The starting design is a 121-residue nanobody (VHH) set against a bacterial AraC family ligand binding domain-containing protein. All structures and outcomes here are computed predictions, untested by experiment.

Target: MAYAANKKSKYVYTIEDIPLVPLTETSSTRFVAADGALLSFIQNPPGAVFPMHSHDAVQILIILEGSEEHVCGDEKFTMTAGDVCIHPSGMVHGGTTTTGFKGIDVFIPPREDYLELMAKHGLPTKPNE

Starting nanobody: QVQLQESGGGLVQAGGSLRLSCAASGRDISFDSMGWYRQAPGKERELVATILEGNIALYADSVRGRFTIARDNAKNTVYLQMNSLNPEDTAVYYCNAIRPKGGGVLLDEYWGQGTQVTVSS

Numbering runs sequentially along each chain, not by an antibody scheme. The binder's CDR2 lies across the target's strands, with T50, L52, I56 and L58 covering target V49, E69, V71, K76, G95 and T96. Framework residues Y37 and L47 meet target G47. S33 of CDR1 and I98 and L107 of CDR3 gather around target P51, and CDR3 also reaches target L23, T24 and the helical Y114. Each round changes the template, meaning the best design so far.

## Round 1: G103→E

Following G103→E, predicted binding is enhanced, and the variant becomes the template. Neither glycine nor glutamate at this CDR3 position holds a steady contact with the target at this stage, so the contacts do not explain the gain.

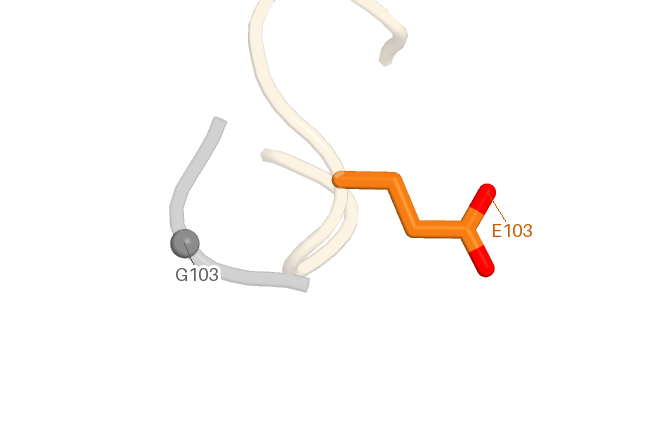
G103→E, with the old binder overlaid on the new pose, the old residue gray and the new orange; target residues, blue in close-ups, are too distant to appear. Here and below, any dashes link polar atoms that lie close in one sampled model; the text follows the consensus of the predictions, so the two can differ.

## Round 2: L58→F + P100→I + V105→Y

Swap in L58→F + P100→I + V105→Y and the nanobody ends up a stronger predicted binder. In CDR2, F58 covers much the same strand surface as leucine. In CDR3, I100 gains a contact with target P51, while Y105 keeps valine's contacts with target L23 and Y114 and adds D113 and L117. Extra nonpolar burial plausibly helps, though no single change can be credited. All three carry forward.

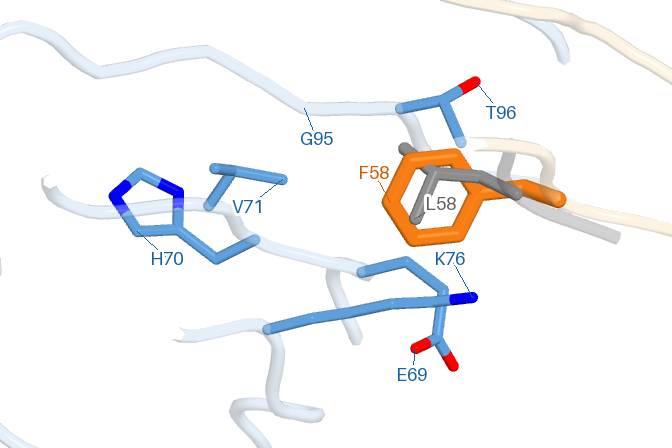
L58→F among target E69, H70, V71, K76, G95 and T96.

## Round 3: L106→S

Per the model, L106→S probably makes little difference to affinity. This CDR3 leucine only grazes target L23, and serine has no lasting contact, so there seems to be little to lose. The template keeps L106.

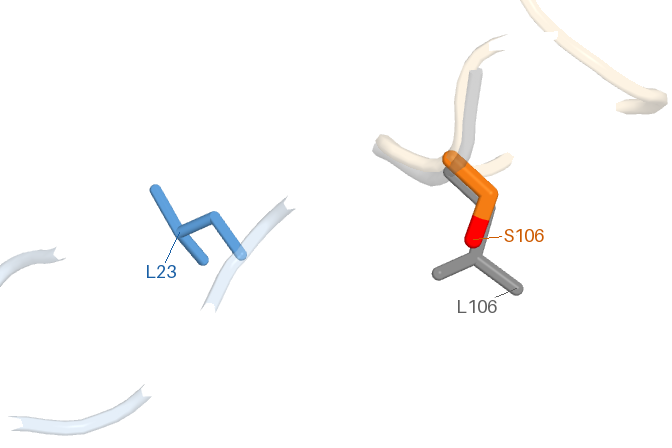
L106→S beside target L23.

## Round 4: F58→L + I98→F + E103→G

Following F58→L + I98→F + E103→G, predicted binding is greatly reduced, and the binder can no longer be placed reliably. Two changes undo earlier substitutions: F58 on the target's strands and E103, which now brushes target D113. The third puts a ring where I98 rests on target P51 and may crowd it. Their effects cannot be separated, and none is kept.

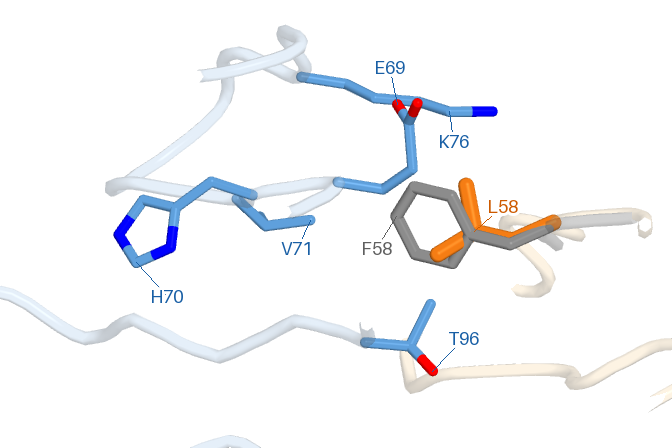
F58→L, overlaid on the earlier pose, with target E69, H70, V71, K76 and T96.

## Round 5: S33→V

Swap in S33→V and the nanobody is predicted to bind more weakly, so serine stays. In CDR1, serine only skims target V49 and P51, whereas valine presses against both. More contact need not mean a better fit: the branched side chain may take up too much room here.

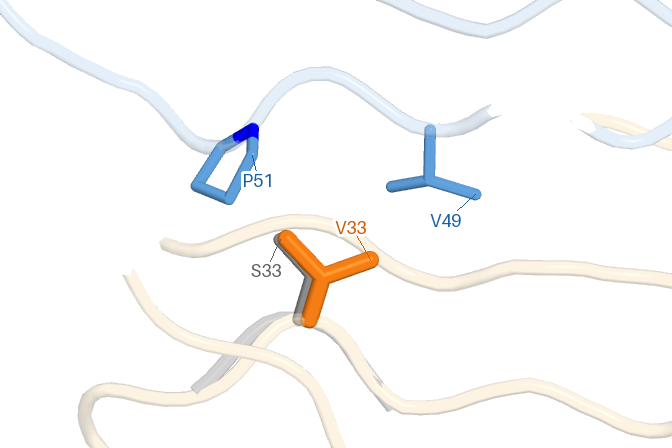
S33→V next to target V49 and P51.

## Round 6: T50→R + R99→Y + G104→F

Per the model, T50→R + R99→Y + G104→F probably lowers affinity sharply, leaving no trustworthy pose. In the template, T50 sits against target T96, R99 grazes target P51, and G104 lies lightly against target R111 and D113. A long charged side chain at 50 or a ring in place of the flexible glycine could be disruptive, but the cause is unresolved. The template stands.

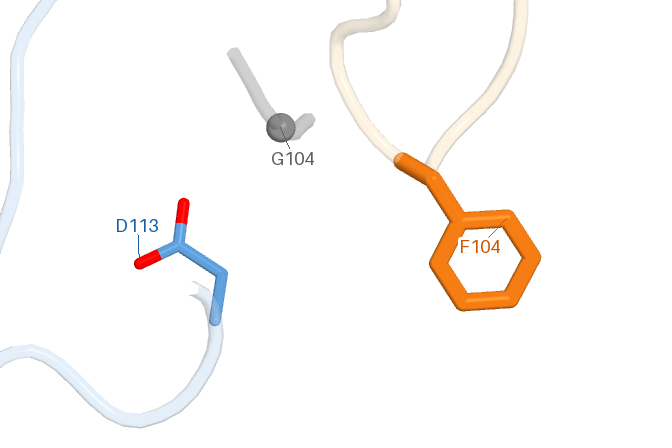
G104→F, overlaid on the earlier pose, with target D113.

## Round 7: S33→A + E109→H

Following S33→A + E109→H, modelled binding is enhanced, and both changes enter the template. A33 settles against target P51 without valine's bulk. In CDR3, E109 places a negative charge near target E25, whereas H109 rests against that glutamate and hydrogen-bonds to it. A snug methyl group and relief of repulsion are both plausible contributors. Binder L47 and I56 also gain contacts with target V49 and M52, respectively, while binder Y37 loses its packing against target G47.

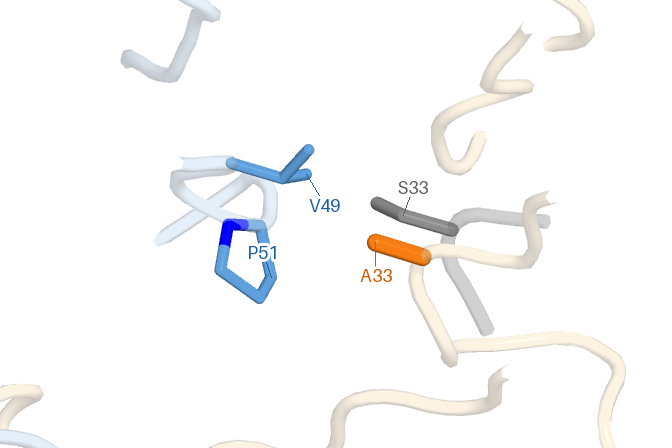
S33→A next to target V49 and P51.

## Round 8: E53→T + Y105→G

Swap in E53→T + Y105→G and the nanobody is expected to bind much like the template, which stays. In CDR2, T53 has a looser hold on target M52 than glutamate. G105 trades tyrosine's packing against target L23, D113, Y114 and L117 for glancing contacts. The ring may contribute less than its footprint suggests, unless the changes offset each other.

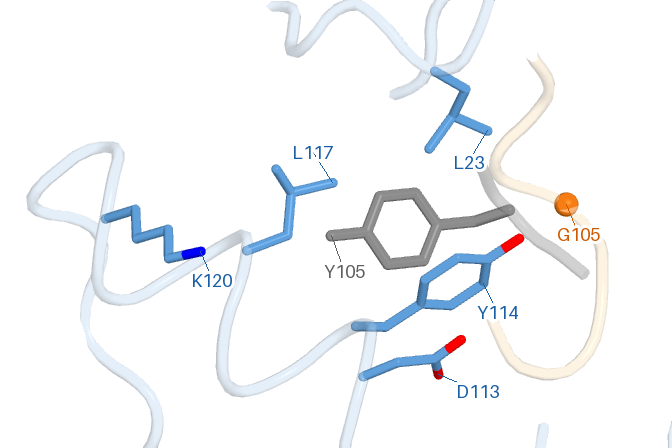
Y105→G with target L23, D113, Y114, L117 and K120.

## Round 9: E53→V + G104→V

Per the model, E53→V + G104→V probably lowers affinity, and neither is kept. The contacts do not show why: V53 still lies against target M52, and V104 still skims target R111 and D113. One possibility is that CDR3 needs glycine's backbone freedom at 104, which would also fit round 6.

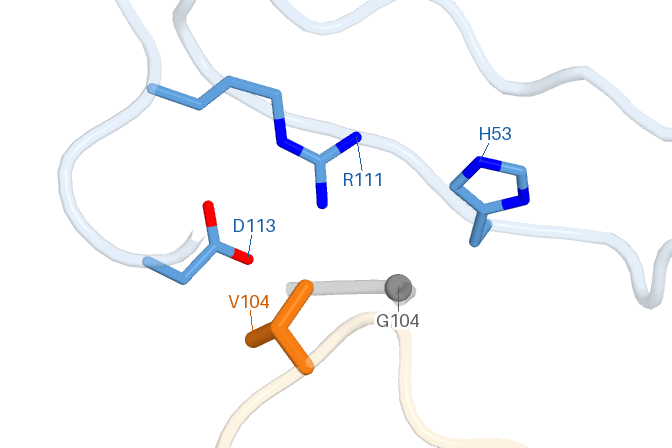
G104→V near target H53, R111 and D113.

## Round 10: K101→R + Y105→G

Following K101→R + Y105→G, predicted binding is essentially unaltered, and the template stays. Position 101 in CDR3 keeps its positive charge and has no stable target contact with either side chain. G105 again leaves only light contacts around target L23 and Y114, another hint that the tyrosine is dispensable.

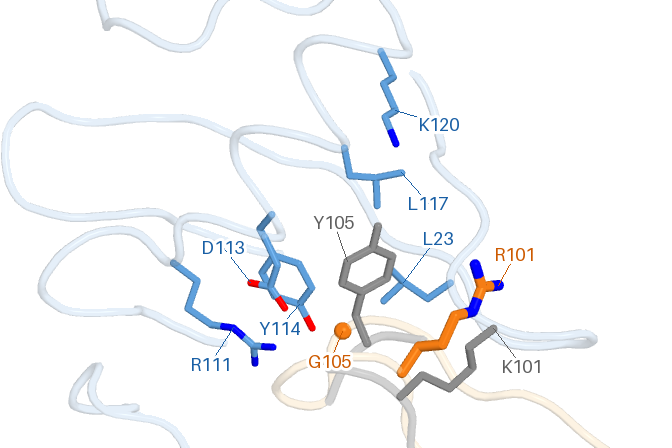
Y105→G and K101→R with target L23, R111, D113, Y114, L117 and K120.

## Round 11: A33→V + Y105→G

Swap in A33→V + Y105→G and the nanobody ends up a far weaker predicted binder, with no dependable placement on the target. Neither change is kept. Crowding of target P51 by V33 is the likelier cause, since valine alone hurts in round 5 and G105 is tolerated in rounds 8 and 10. Losing tyrosine's contacts with the target helix may compound the damage.

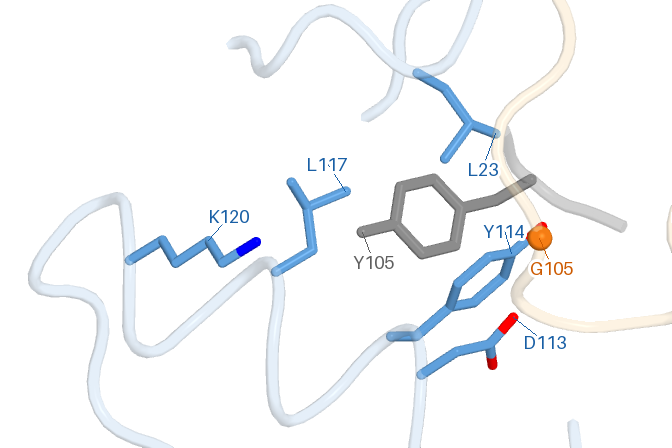
Y105→G, overlaid on the earlier pose, with target L23, D113, Y114, L117 and K120.

## Round 12: I29→V + Y105→G

Per the model, I29→V + Y105→G probably boosts affinity, and both carry forward. Position 29 in CDR1 has no steady target contact before or after, and G105 only brushes target L23, T24 and Y114. Elsewhere, binder D32, Y37 and F58 gain packing against target P51, G47 and G95, respectively, while binder T50 leaves target T96. The gain may come from a subtle reseating of the binder, though neither change is tested alone.

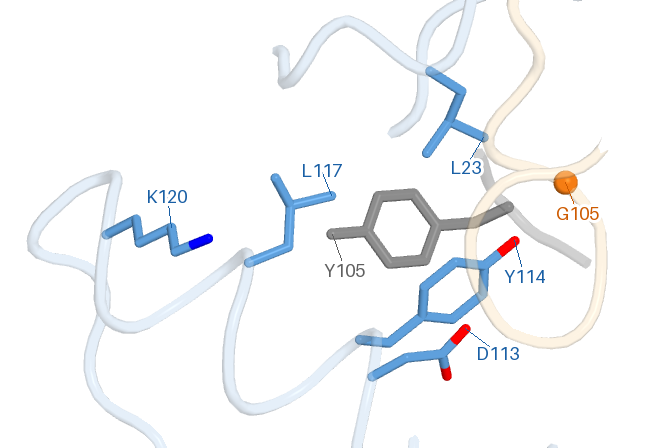
Y105→G alongside target L23, D113, Y114, L117 and K120.

## Round 13: A33→P + F58→D + E103→D

Following A33→P + F58→D + E103→D, computed binding is greatly reduced and the pose becomes uncertain, so the template stands. By now its E103 forms a salt bridge with target R111, lies against target H55 and D113, and makes a backbone hydrogen bond to D113 despite their like charges. Aspartate may be too short to reach R111. D58 replaces a broad ring with a negative charge near target E69, and P33 may strain the backbone beside target P51. Any of these could contribute.

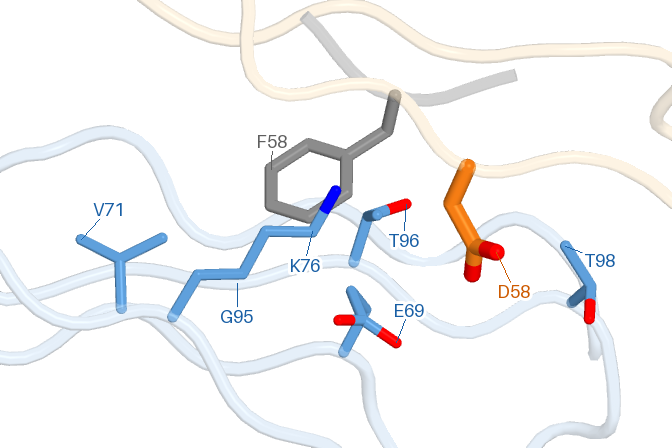
F58→D among target E69, V71, K76, G95, T96 and T98.

## Round 14: T50→F

Swap in T50→F and the nanobody is predicted to bind about as well as the template, which keeps threonine. Both side chains rest on target V49. Binder L52 gains target P51 while binder F58 loses target V71, so the ring appears to redistribute CDR2 contacts without net benefit.

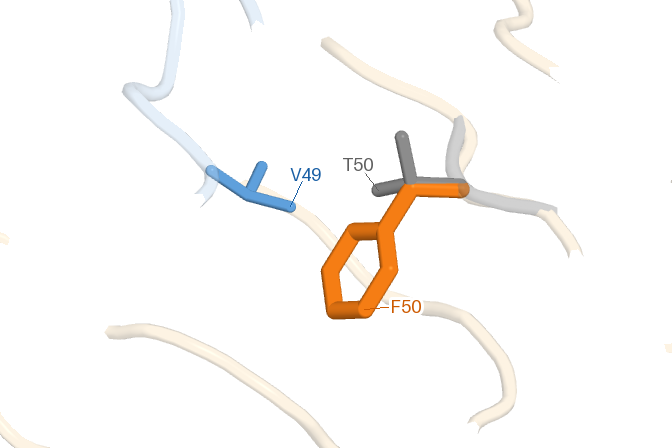
T50→F beside target V49.

## Round 15: L52→Y + E103→D

Per the model, L52→Y + E103→D probably lowers affinity by a wide margin, and neither is kept. Y52 retains leucine's contact with target M52, adds V49 and P51, and hydrogen-bonds to target G95 and T96. D103, however, loses glutamate's salt bridge, packing and backbone hydrogen bond while staying near the negative target D113. Binder E53, F58 and L106 also lose contact with target M52, G95 and L117, respectively. Uncompensated repulsion at 103 would fit round 13 too, but the larger Y52 may also displace its neighbours.

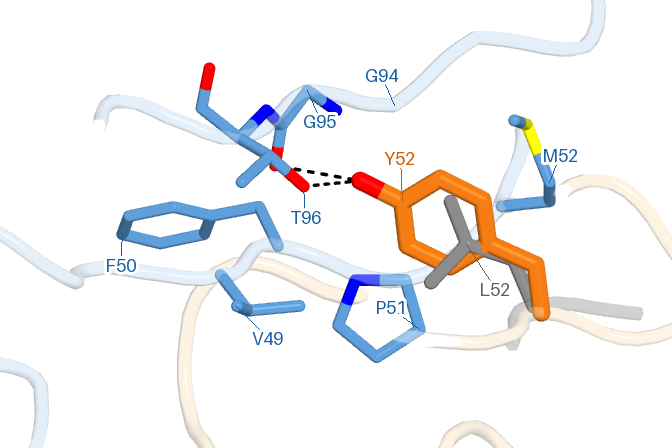
L52→Y with target V49, F50, P51, M52, G94, G95 and T96.

## The resulting design

The best design is the template from round 12, predicted to bind far better than the start and modelled with a confident interface. It carries I29→V + S33→A + L58→F + P100→I + G103→E + V105→G + E109→H.

Final nanobody: QVQLQESGGGLVQAGGSLRLSCAASGRDVSFDAMGWYRQAPGKERELVATILEGNIAFYADSVRGRFTIARDNAKNTVYLQMNSLNPEDTAVYYCNAIRIKGEGGLLDHYWGQGTQVTVSS

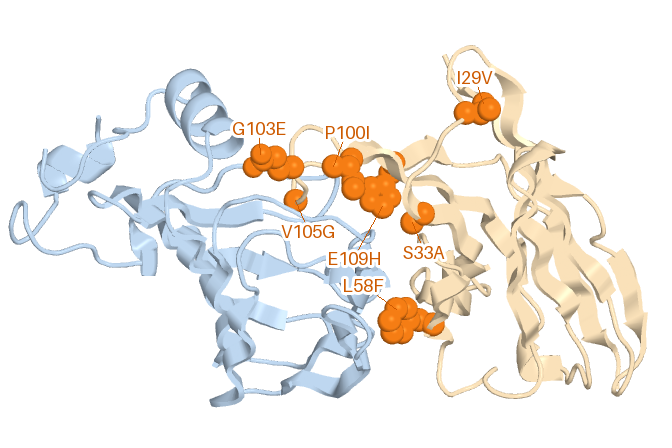
The whole final complex, with the target pale blue, the binder pale orange and side chains that differ from the start as orange spheres.

## What this target wants

The predictions favor close, mostly nonpolar cover of target V49, P51 and M52, supplied by binder A33, L47, L52, I56, I98, I100 and L107. Position 33 does best small, and the broad ring of F58 appears to suit the strand surface around target V71 and T96. Position 50 accepts threonine or phenylalanine.

Around this patch, the favored design meets the target's charges with complementary partners. Binder E103 reaches target R111, while H109 and the hydrogen-bonding framework W111 meet target E25. The CDR3 backbone contributes too, with G104 hydrogen-bonding to target R111 and Y114, and L107 to target L23. Position 105 needs no large side chain.

The predictions argue most directly against valine at 33. On the weaker evidence of combined changes, they also disfavor proline at 33, aspartate at 58 or 103, glutamate at 109, and bulky replacements for G104. Added contacts alone are a poor guide to predicted affinity for this target.